Editing a minibinder against a Lentisphaerota SGNH hydrolase-type esterase

The target is an SGNH hydrolase-type esterase domain-containing protein from Lentisphaerota.

Target sequence: MSPRSCIPCPKIENDAYDWYKRHETRCELTKKNSYDIVFIGDSITHFWADEDGVTHGVEVWREYYGRRRVLNLGFGFDRTQNVLWRLEHGELDGQCPKLVVLNIGTNQFSATPNYPCDTSADAAEGIKAVIARLRAMFPETELIVMAVLPRGTKEMEYREKISETNAIVREYAKTLPHTEYLDLSARFTYPDGSLKRELYRDCLTHLTPAGYRIWAEALEPRIRHILKED

Starting minibinder sequence: MEDEEEYLESILEKFLKAYIRIQENLEYKKKGEPFSREQFEFSFDLAKDYFEEIAKYVDPDSPEYKEIAAIYKAMKDAYKENR

Predicted structure:
């Protein structure tokens, strides 16, 4: 039996935004436009480009991506199964991007009354399912799979599960064509494993503009190469 | 004018949804259901940012501001009590 992380599922959480309307709006965008770069993920991706995201990443997003044809498919609180559902329900139909950047999986470990924590193995299966779906949809598209960033204190259960999940996904990504694994974890932690607080919001999960700048800078050489801007 | 009003209404809506989510998480904790401290803190982090943005457009002496500030104070108190 497939883990729930691999079974396409619409809205799970009682989000602060209208999840279905955001999906609908994104489907309208992909019907009318062609995008060279697509970012897929959860709240960390969502708030990078949120136009009313007054505190997160929008200034960095505009600086790096405002002149490019880039689509943000970050959906707050999304898990791997939500991404599978969105891909199955038209979010990228008709698209042929040059690059997809995927950052998903942290919410597999965010227990709510609607969703118990996944094991590290089940979280990895969910991320691998999204990767496999993207490879099937876009055989020639370059895919950058981001390691799930560390969050919480080093004593938190999330840190070990994240590390275990990342190791599995990293090895899987190596087996695939047009697929890169990018792990920025060392840029977000001190040697003792504690988080660099200036890169995180007080929740120790979401990023400040400085955190997004690290991510944008890490991607930029590869983006310039893929878009033939170098 | 119309764009600014729509923007403020959007931010206010998100602020209020963050408040509702904080209350729901506190109810989960009270009932012994799963409570995600990190997501509780995320909701408060959003509420703080949205409140600060709202404060740029609303007269602090107005009844509207006082109502929003009272809601934000309730969130701050809940955050201190549960962090």
């Amino acid at each position: 039996m497939s883990p729930r992380s691999c079974i396409p599922c619409p809205k799970i959480e009682n989000d602060a935004y209208d999840w279905y309307k955001r999906h609908e709006t994104r489907c309208e965008l992909t019907k009318k436009n062609s995008y060279d770069i697509v970012f897929i993920g959860d709240s960390i991706t969502h708030f990078w480009a949120d136009e009313d995201g007054v505190t997160h990443g929008v200034e960095v997003w505009r600086e790096y991506y405002g002149r490019r044809r880039v689509l943000n498919l970050g959906f707050g609180f999304d898990r791997t199964q939500n991404v599978l559902w969105r891909l199955e329900h038209g979010e990228l139909d008709g698209q042929c991007p040059k690059l997809v950047v995927l950052n998903i999986g942290t919410n597999q470990f965010s227990a709510t009354p609607n969703y118990p924590c996944d094991t590290s193995a089940d979280a990895a299966e969910g991320i691998k399912a999204v990767i496999a779906r993207l490879r099937a949809m876009f055989p020639e598209t370059e895919l950058i799979v981001m390691a799930v960033l560390p969050r919480g204190t080093k004593e938190m259960e999330y840190r070990e599960k994240i590390s275990e999940t990342n190791a599995i996904v990293r090895e899987y990504a190596k087996t695939l064509p047009h697929t890169e694994y990018l792990d920025l974890s060392a840029r977000f932690t001190y040697p003792d494993g504690s988080l660099k607080r200036e890169l995180y919001r007080d929740c120790l999960t979401h990023l400040t503009p400085a955190g997004y700048r690290i991510w944008a800078e890490a991607l930029e050489p590869r983006i310039r190469h893929i878009l033939k801007e170098d | 004018m119309e764009d600014e009003e729509e923007y403020l209404e959007s931010i206010l809506e998100k602020f209020l949804k963050a408040y509702i989510r904080i209350q729901e998480n506190l109810e989960y904790k009270k009932k012994g259901e799963p409570f995600s401290r990190e997501q509780f803190e995320f909701s408060f982090d959003l509420a703080k940012d949205y409140f600060e943005e709202i404060a740029k457009y609303v007269d602090p002496d107005s009844p509207e501001y006082k109502e929003i500030a009272a809601i934000y104070k309730a969130m701050k108190d809940a955050y201190k009590e549960n962090r």

All structures and binding effects described here are computed rather than measured, and the predictions may be mistaken.

1. The first step changes Ser10 to Tyr in helix 1 of the binder, and the result is expected to be a weaker binder than the starting design. The serine only grazes the target's Asp52. With tyrosine in its place, the binder cannot be positioned reliably, so the new contacts are unknown. A bulky ring may be awkward beside this acidic loop, although so faint an original contact explains little.

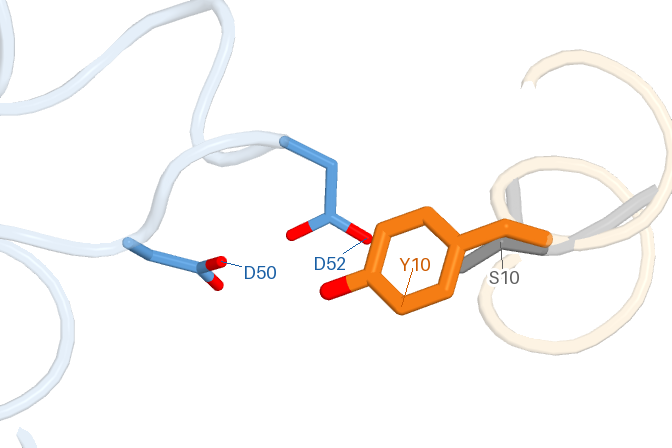
Ser10 to Tyr, overlaid on the earlier design's pose, with the old side chain in gray, the new one in orange and the target's Asp50 and Asp52 in blue. Here and below, any dashes link polar atoms that lie close in one sampled model; the discussion ignores those that don't recur across predictions.

2. Two edits come together, Glu24 to Tyr in helix 1 and Asp45 to Arg in helix 2, and by the model the variant is far less likely to bind. In the starting design, Glu24 hydrogen bonds to the target's Asn14, while Asp45 forms a salt bridge with the target's Arg201. No dependable complex is predicted for the variant. Arginine at position 45 would turn an attraction into a meeting of two positive charges, but this step cannot separate that effect from the change at position 24.

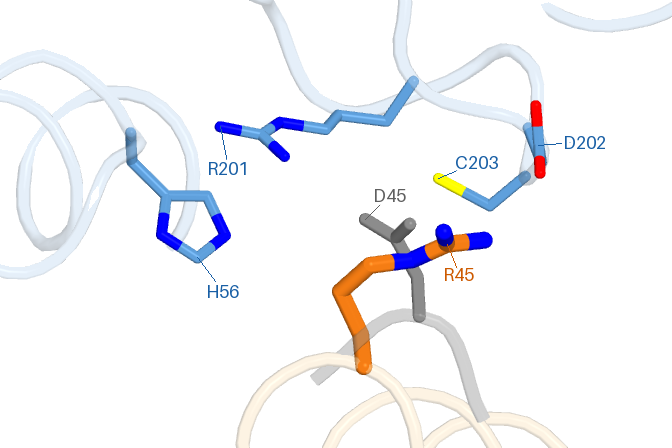
Asp45 to Arg, shown with the target's His56, Arg201, Asp202 and Cys203.

3. Changing Asp45 to Pro on its own is expected to give a much weaker binder. The edit removes the carboxylate that pairs with the target's Arg201, and the binder's placement becomes uncertain. Proline also lacks the backbone amide hydrogen that a helix uses for its internal hydrogen bonds. The loss may therefore reflect a distorted helix 2 as well as a missing charge.

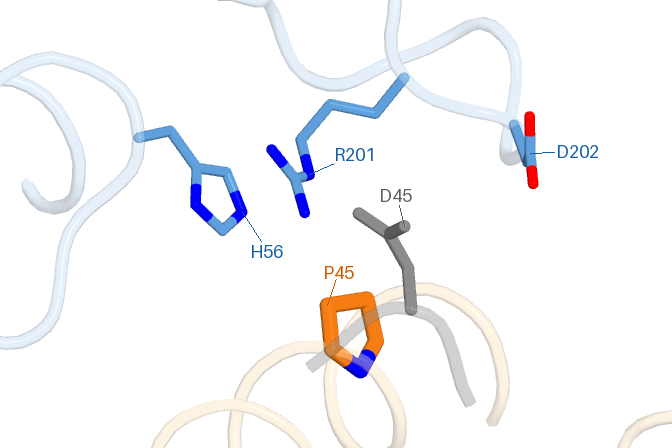
Asp45 to Pro beside the target's His56, Arg201 and Asp202.

4. With Gln39 changed to Glu in helix 2, the design is about as likely to bind as before, by the model. Glutamine lies against the target's Phe77 and Thr112, whereas glutamate keeps only Phe77. Elsewhere, the binder's Asp49 gains a contact with the target's Val54, while its Lys17 leaves the target's Ala16 and its Glu24 loses the hydrogen bond to the target's Asn14. The similar shapes of glutamine and glutamate may explain the tolerance. The edit is not kept.

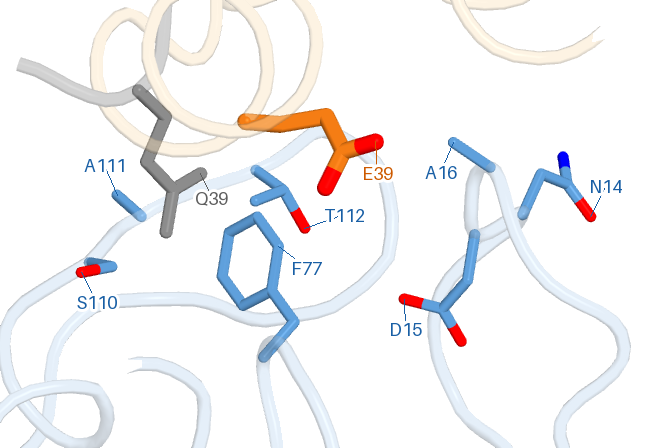
Gln39 to Glu among target residues including Asn14, Ala16, Phe77 and Thr112.

5. This step makes two edits in helix 1, Lys17 to Pro and Glu24 to Met, and a far weaker binder is expected. Lys17 originally rests against the target's Ala16, and Glu24 hydrogen bonds to the target's Asn14. The variant has no trustworthy bound arrangement. Either edit could be responsible, since proline may kink the helix and methionine is a poor substitute for a carboxylate as a hydrogen bond acceptor.

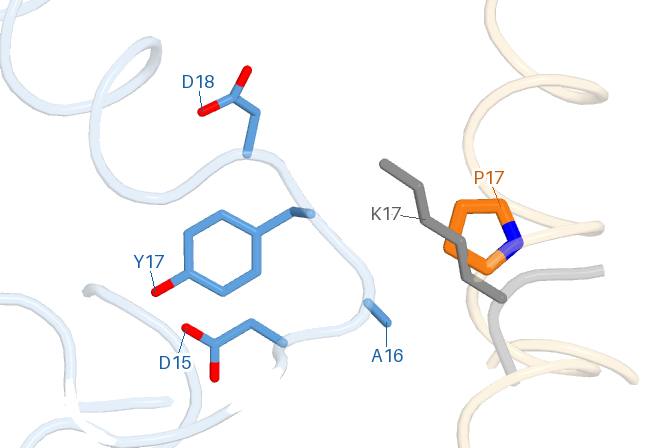
Lys17 to Pro next to the target's Asp15, Ala16, Tyr17 and Asp18.

6. Pairing Ile11 to Arg in helix 1 with Glu38 to Lys in helix 2 makes the design much less likely to bind, by the model. Before the edits, Ile11 touches the target's Asp52, and Glu38 lies against the target's Tyr158 and hydrogen bonds to it. The new contacts cannot be read with confidence. Lysine cannot accept a hydrogen bond as glutamate does, and it would bring a positive charge near the target's Arg151, though the edit at position 11 may contribute too.

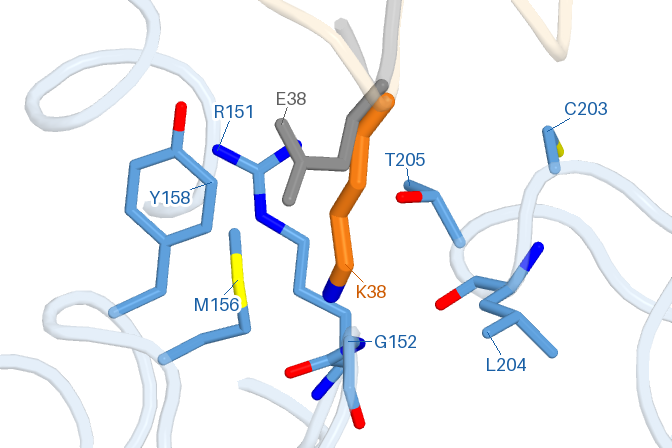
Glu38 to Lys, overlaid on the earlier design's pose, with target residues including Arg151, Tyr158, Cys203 and Thr205.

7. The edit of Lys14 to Leu, in helix 1, is expected to yield a weaker binder. The lysine sits against the target's Asp52 and forms a salt bridge with it, while the leucine variant finds no well-defined position on the target. Leucine offers hydrocarbon surface but no charge, so the likely cost is the loss of a partner for the aspartate.

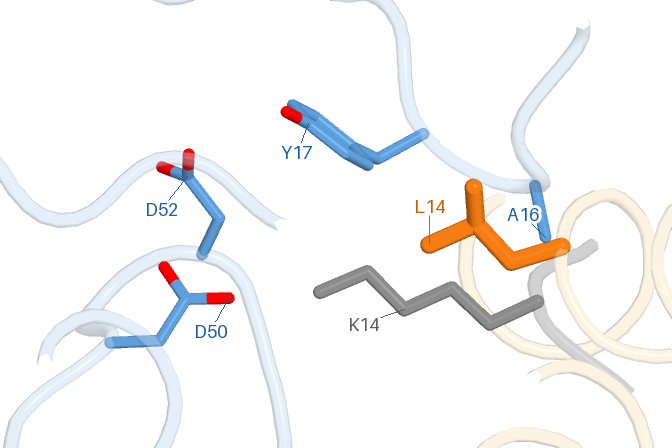
Lys14 to Leu with the target's Ala16, Tyr17, Asp50 and Asp52.

8. When the only edit is Ile11 to Asn, the design is less likely to bind, by the model. Isoleucine contacts the target's Asp52, and the prediction is too uncertain to show what asparagine does. Asparagine is more polar and favors helices less, so it may unsettle this stretch of helix 1. A preference for a nonpolar residue here would also fit the arginine variant of step 6, although that carries a second edit.

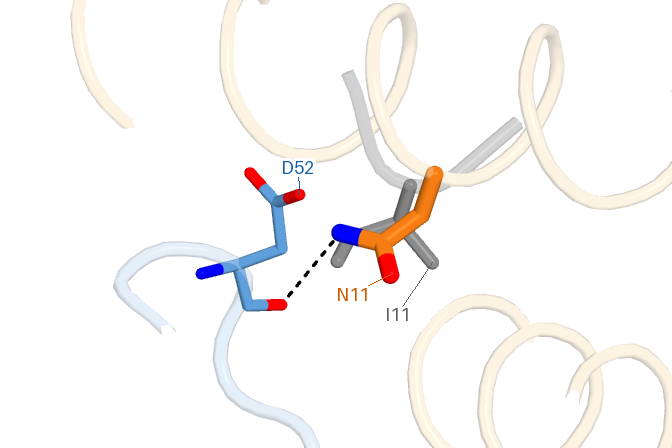
Ile11 to Asn beside the target's Asp52.

9. Helix 2 receives two edits, Glu41 to Arg and Asp45 to Trp, and the variant is expected to be a weaker binder. Glu41 originally touches the target's Cys203, and Asp45 pairs with the target's Arg201. No reliable complex emerges after the edits. Removing two acids and adding a base near that arginine plausibly spoils the charge match, but the share of each edit is unknown. The starting sequence remains the best design so far.

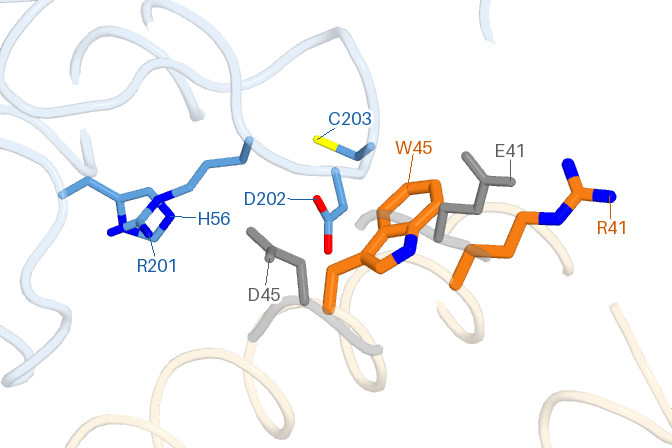
Glu41 to Arg and Asp45 to Trp, with the target's His56, Arg201, Asp202 and Cys203.

10. Changing Tyr28 to Trp in helix 1 makes the design far more likely to bind, by the model. Tyrosine touches only the target's Pro113, whereas tryptophan covers both Thr112 and Pro113. Its larger ring system probably gives the proline ring and neighboring threonine a broader surface to rest on.
Contacts also shift elsewhere. The binder's Lys14 and Lys17 both reach the target's Tyr17, while its Asp49 loses a salt bridge with the target's Arg201 and its Glu53 leaves the target's Val54. The binder's Glu13 also comes close to the like-charged target Asp18. These apparent costs seem to be outweighed, and the Trp28 variant becomes the best design so far.

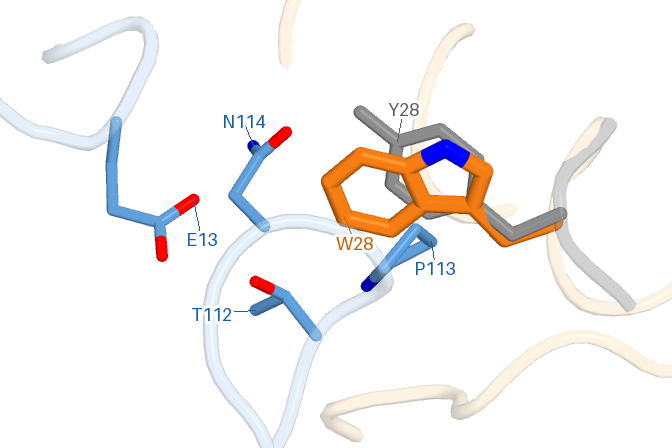
Tyr28 to Trp with the target's Glu13, Thr112, Pro113 and Asn114.

11. On the Trp28 design, the edit of Ser10 to Lys is expected to give a much weaker binder. Neither side chain makes a lasting contact with the target. The only change at the interface is that the binder's Glu53 moves from the target's Gly53 to the adjacent Val54. The contacts do not explain so large a drop, and Ser10 stays.

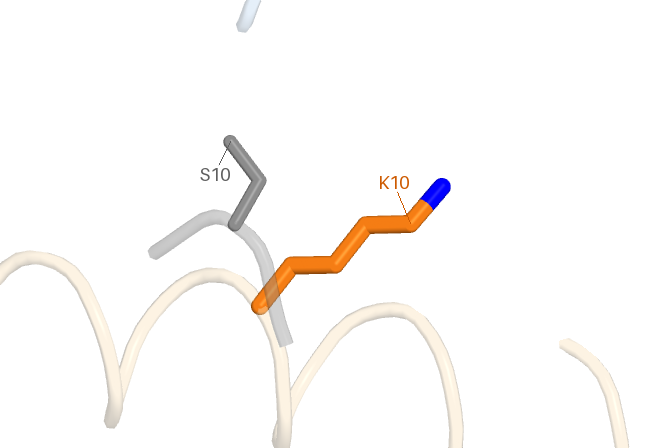
Ser10 to Lys, with no target residue near enough to be drawn.

12. This step changes Pro34 to Leu in the loop between helices 1 and 2, and by the model the design is far less likely to bind. Leucine touches the target's Ala111 and Thr112, just as proline does. Farther away, the binder's Lys14 and Lys17 both lose the target's Tyr17, and its Glu13 moves away from the target's Asp18. Proline restricts the backbone, so one interpretation is that it holds the loop in a shape that presents helix 1 to the target.

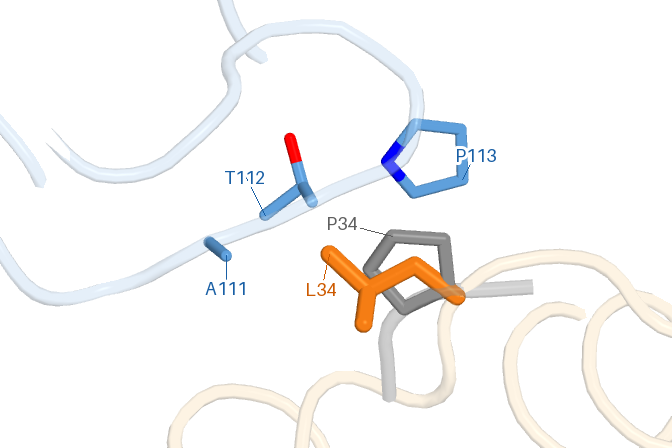
Pro34 to Leu beside the target's Ala111, Thr112 and Pro113.

13. A far weaker binder is expected when Pro34 to Met is combined with Glu38 to Arg. In the best design so far, Pro34 meets the target's Ala111 and Thr112, while Glu38 hydrogen bonds to the target's Ser110 and Tyr158 and forms a salt bridge with its Arg151. The variant cannot be placed with any certainty. Charge reversal beside Arg151 is a plausible cause, as in step 6, but step 12 suggests that losing the proline could be enough.

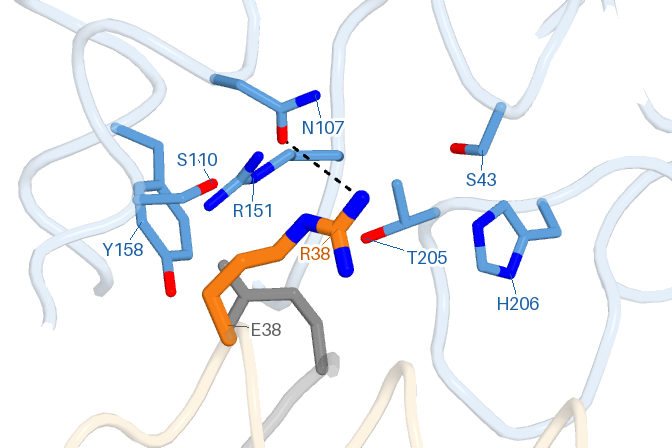
Glu38 to Arg among target residues including Ser110, Arg151, Tyr158 and Thr205.

14. Made alone, the edit of Glu24 to Tyr leaves the design much less likely to bind, by the model. Tyrosine still touches the target's Asn14 but loses the glutamate's hydrogen bond to it. The binder's Lys14 gives up the target's Tyr17 and gains a salt bridge with the target's Asp50. In addition, the binder's Tyr7 gains a hydrogen bond to the target backbone at Asp52, and its Glu53 leaves the target's Gly53. The result suggests that touching Asn14 is no substitute for hydrogen bonding to it, which is also consistent with steps 2 and 5.

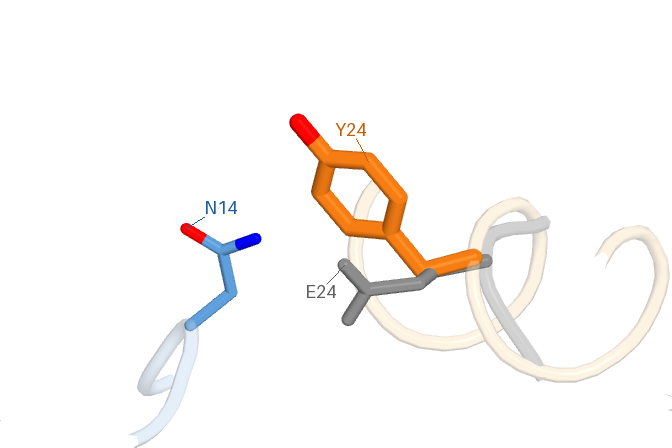
Glu24 to Tyr next to the target's Asn14.

15. Two edits, Asp49 to Asn in helix 2 and Tyr79 to Phe in helix 3, together give what is expected to be a stronger binder. Asn49 keeps the aspartate's contact with the target's Val54 but exchanges a hydrogen bond to the target's His56 for one to the target backbone at Asp52. Tyr79 just brushes the target's Asp202, and Phe79 has no persistent target contact. Elsewhere, the binder's Lys17 gains a salt bridge with the target's Asp15 and its Glu38 reaches the target's Cys203. Its Tyr7 and Ile11 leave the target's Asp52, and its Glu13 withdraws from the target's Asp18. A neutral amide that can donate a hydrogen bond may suit the acidic loop better than a carboxylate, but neither edit is tested alone. Both are carried forward with Trp28.

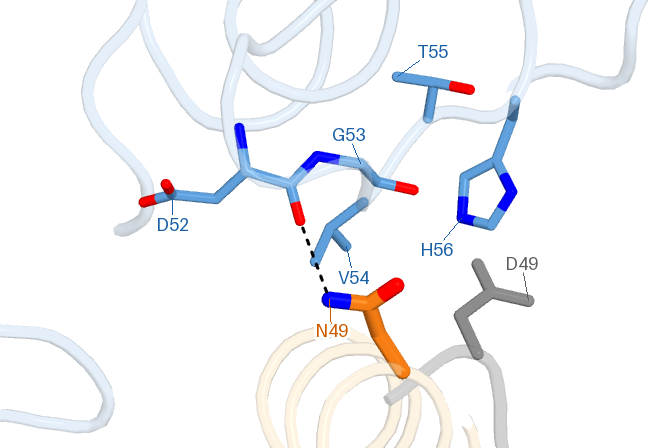
Asp49 to Asn with the target's Asp52, Gly53, Val54, Thr55 and His56.

16. The edit of Ser10 to Lys returns on this new background, and by the model the variant is about as likely to bind as the best design so far. Again, neither serine nor lysine holds a contact with the target. The contacts do not account for the difference from step 11, which cautions against assuming that an edit has the same effect in every design. The serine is retained.

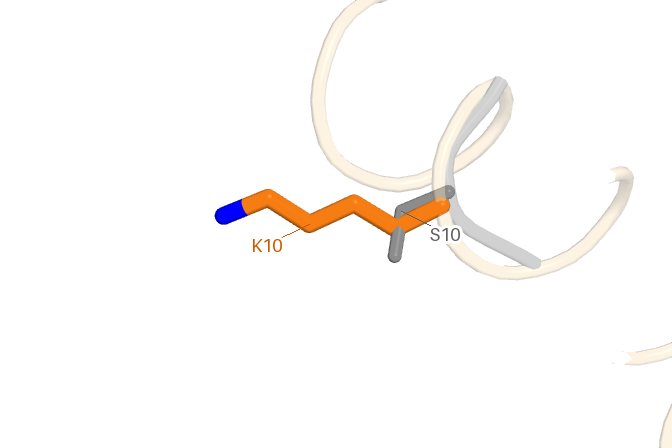
Ser10 to Lys in close-up, with no target residue within drawing range.

17. Changing Glu6 to Lys, near the start of helix 1, is expected to give neither a stronger nor a weaker binder. The position has no stable contact with the target before or after the edit. The charge reversal is probably tolerated because it lies outside the interface, and it is not kept.

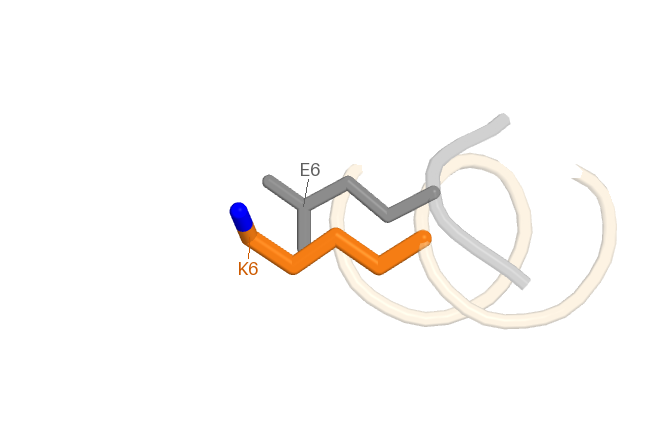
Glu6 to Lys, with no target residue close enough to appear.

The best design overall comes from step 15 and carries Tyr28 to Trp, Asp49 to Asn and Tyr79 to Phe. By the model, it is far more likely to bind than the starting design, and its interface is predicted with confidence.

Final minibinder sequence: MEDEEEYLESILEKFLKAYIRIQENLEWKKKGEPFSREQFEFSFDLAKNYFEEIAKYVDPDSPEYKEIAAIYKAMKDAFKENR

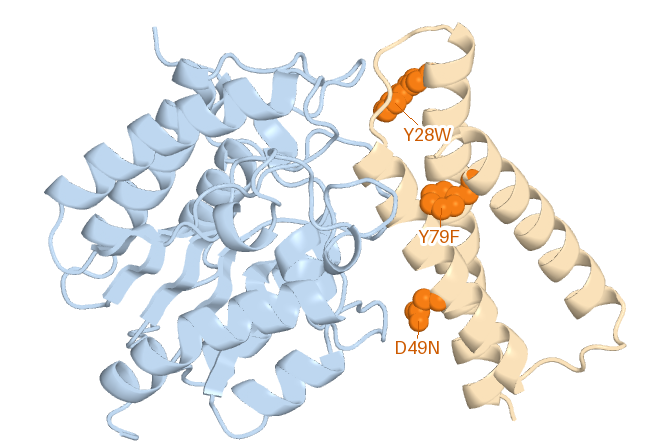
The whole final complex, with the target in pale blue, the binder in pale orange and the side chains that differ from the start as orange spheres.

The predictions favor a binder that combines nonpolar packing with well-placed polar groups. The clearest gain comes from a large aromatic side chain at binder position 28, where tryptophan covers the target's Thr112 and Pro113, with Pro34 resting on the same target loop. In the final model, the binder's Phe42 sits among target residues including Tyr17, His46, Phe47 and Phe77, its Leu46 touches the target's Ala16 and Val54, and its Arg21 pairs with the target's Glu13. These three appear central, although no edit tests them.

Around this packing, the predictions favor acids at binder position 38, facing the target's Arg151, and at positions 41 and 45, facing its Arg201, though much of that evidence comes from paired edits. They also favor a hydrogen-bonding glutamate at position 24 for the target's Asn14, lysines at positions 14 and 17 near the target's acidic loops, and isoleucine at position 11. Asparagine at position 49 is favored at least in combination with Phe79. The changes to avoid, by the model, are prolines within the contacting helices, positive charges facing the target's arginines, and the replacement of the binder's Glu24 or Pro34.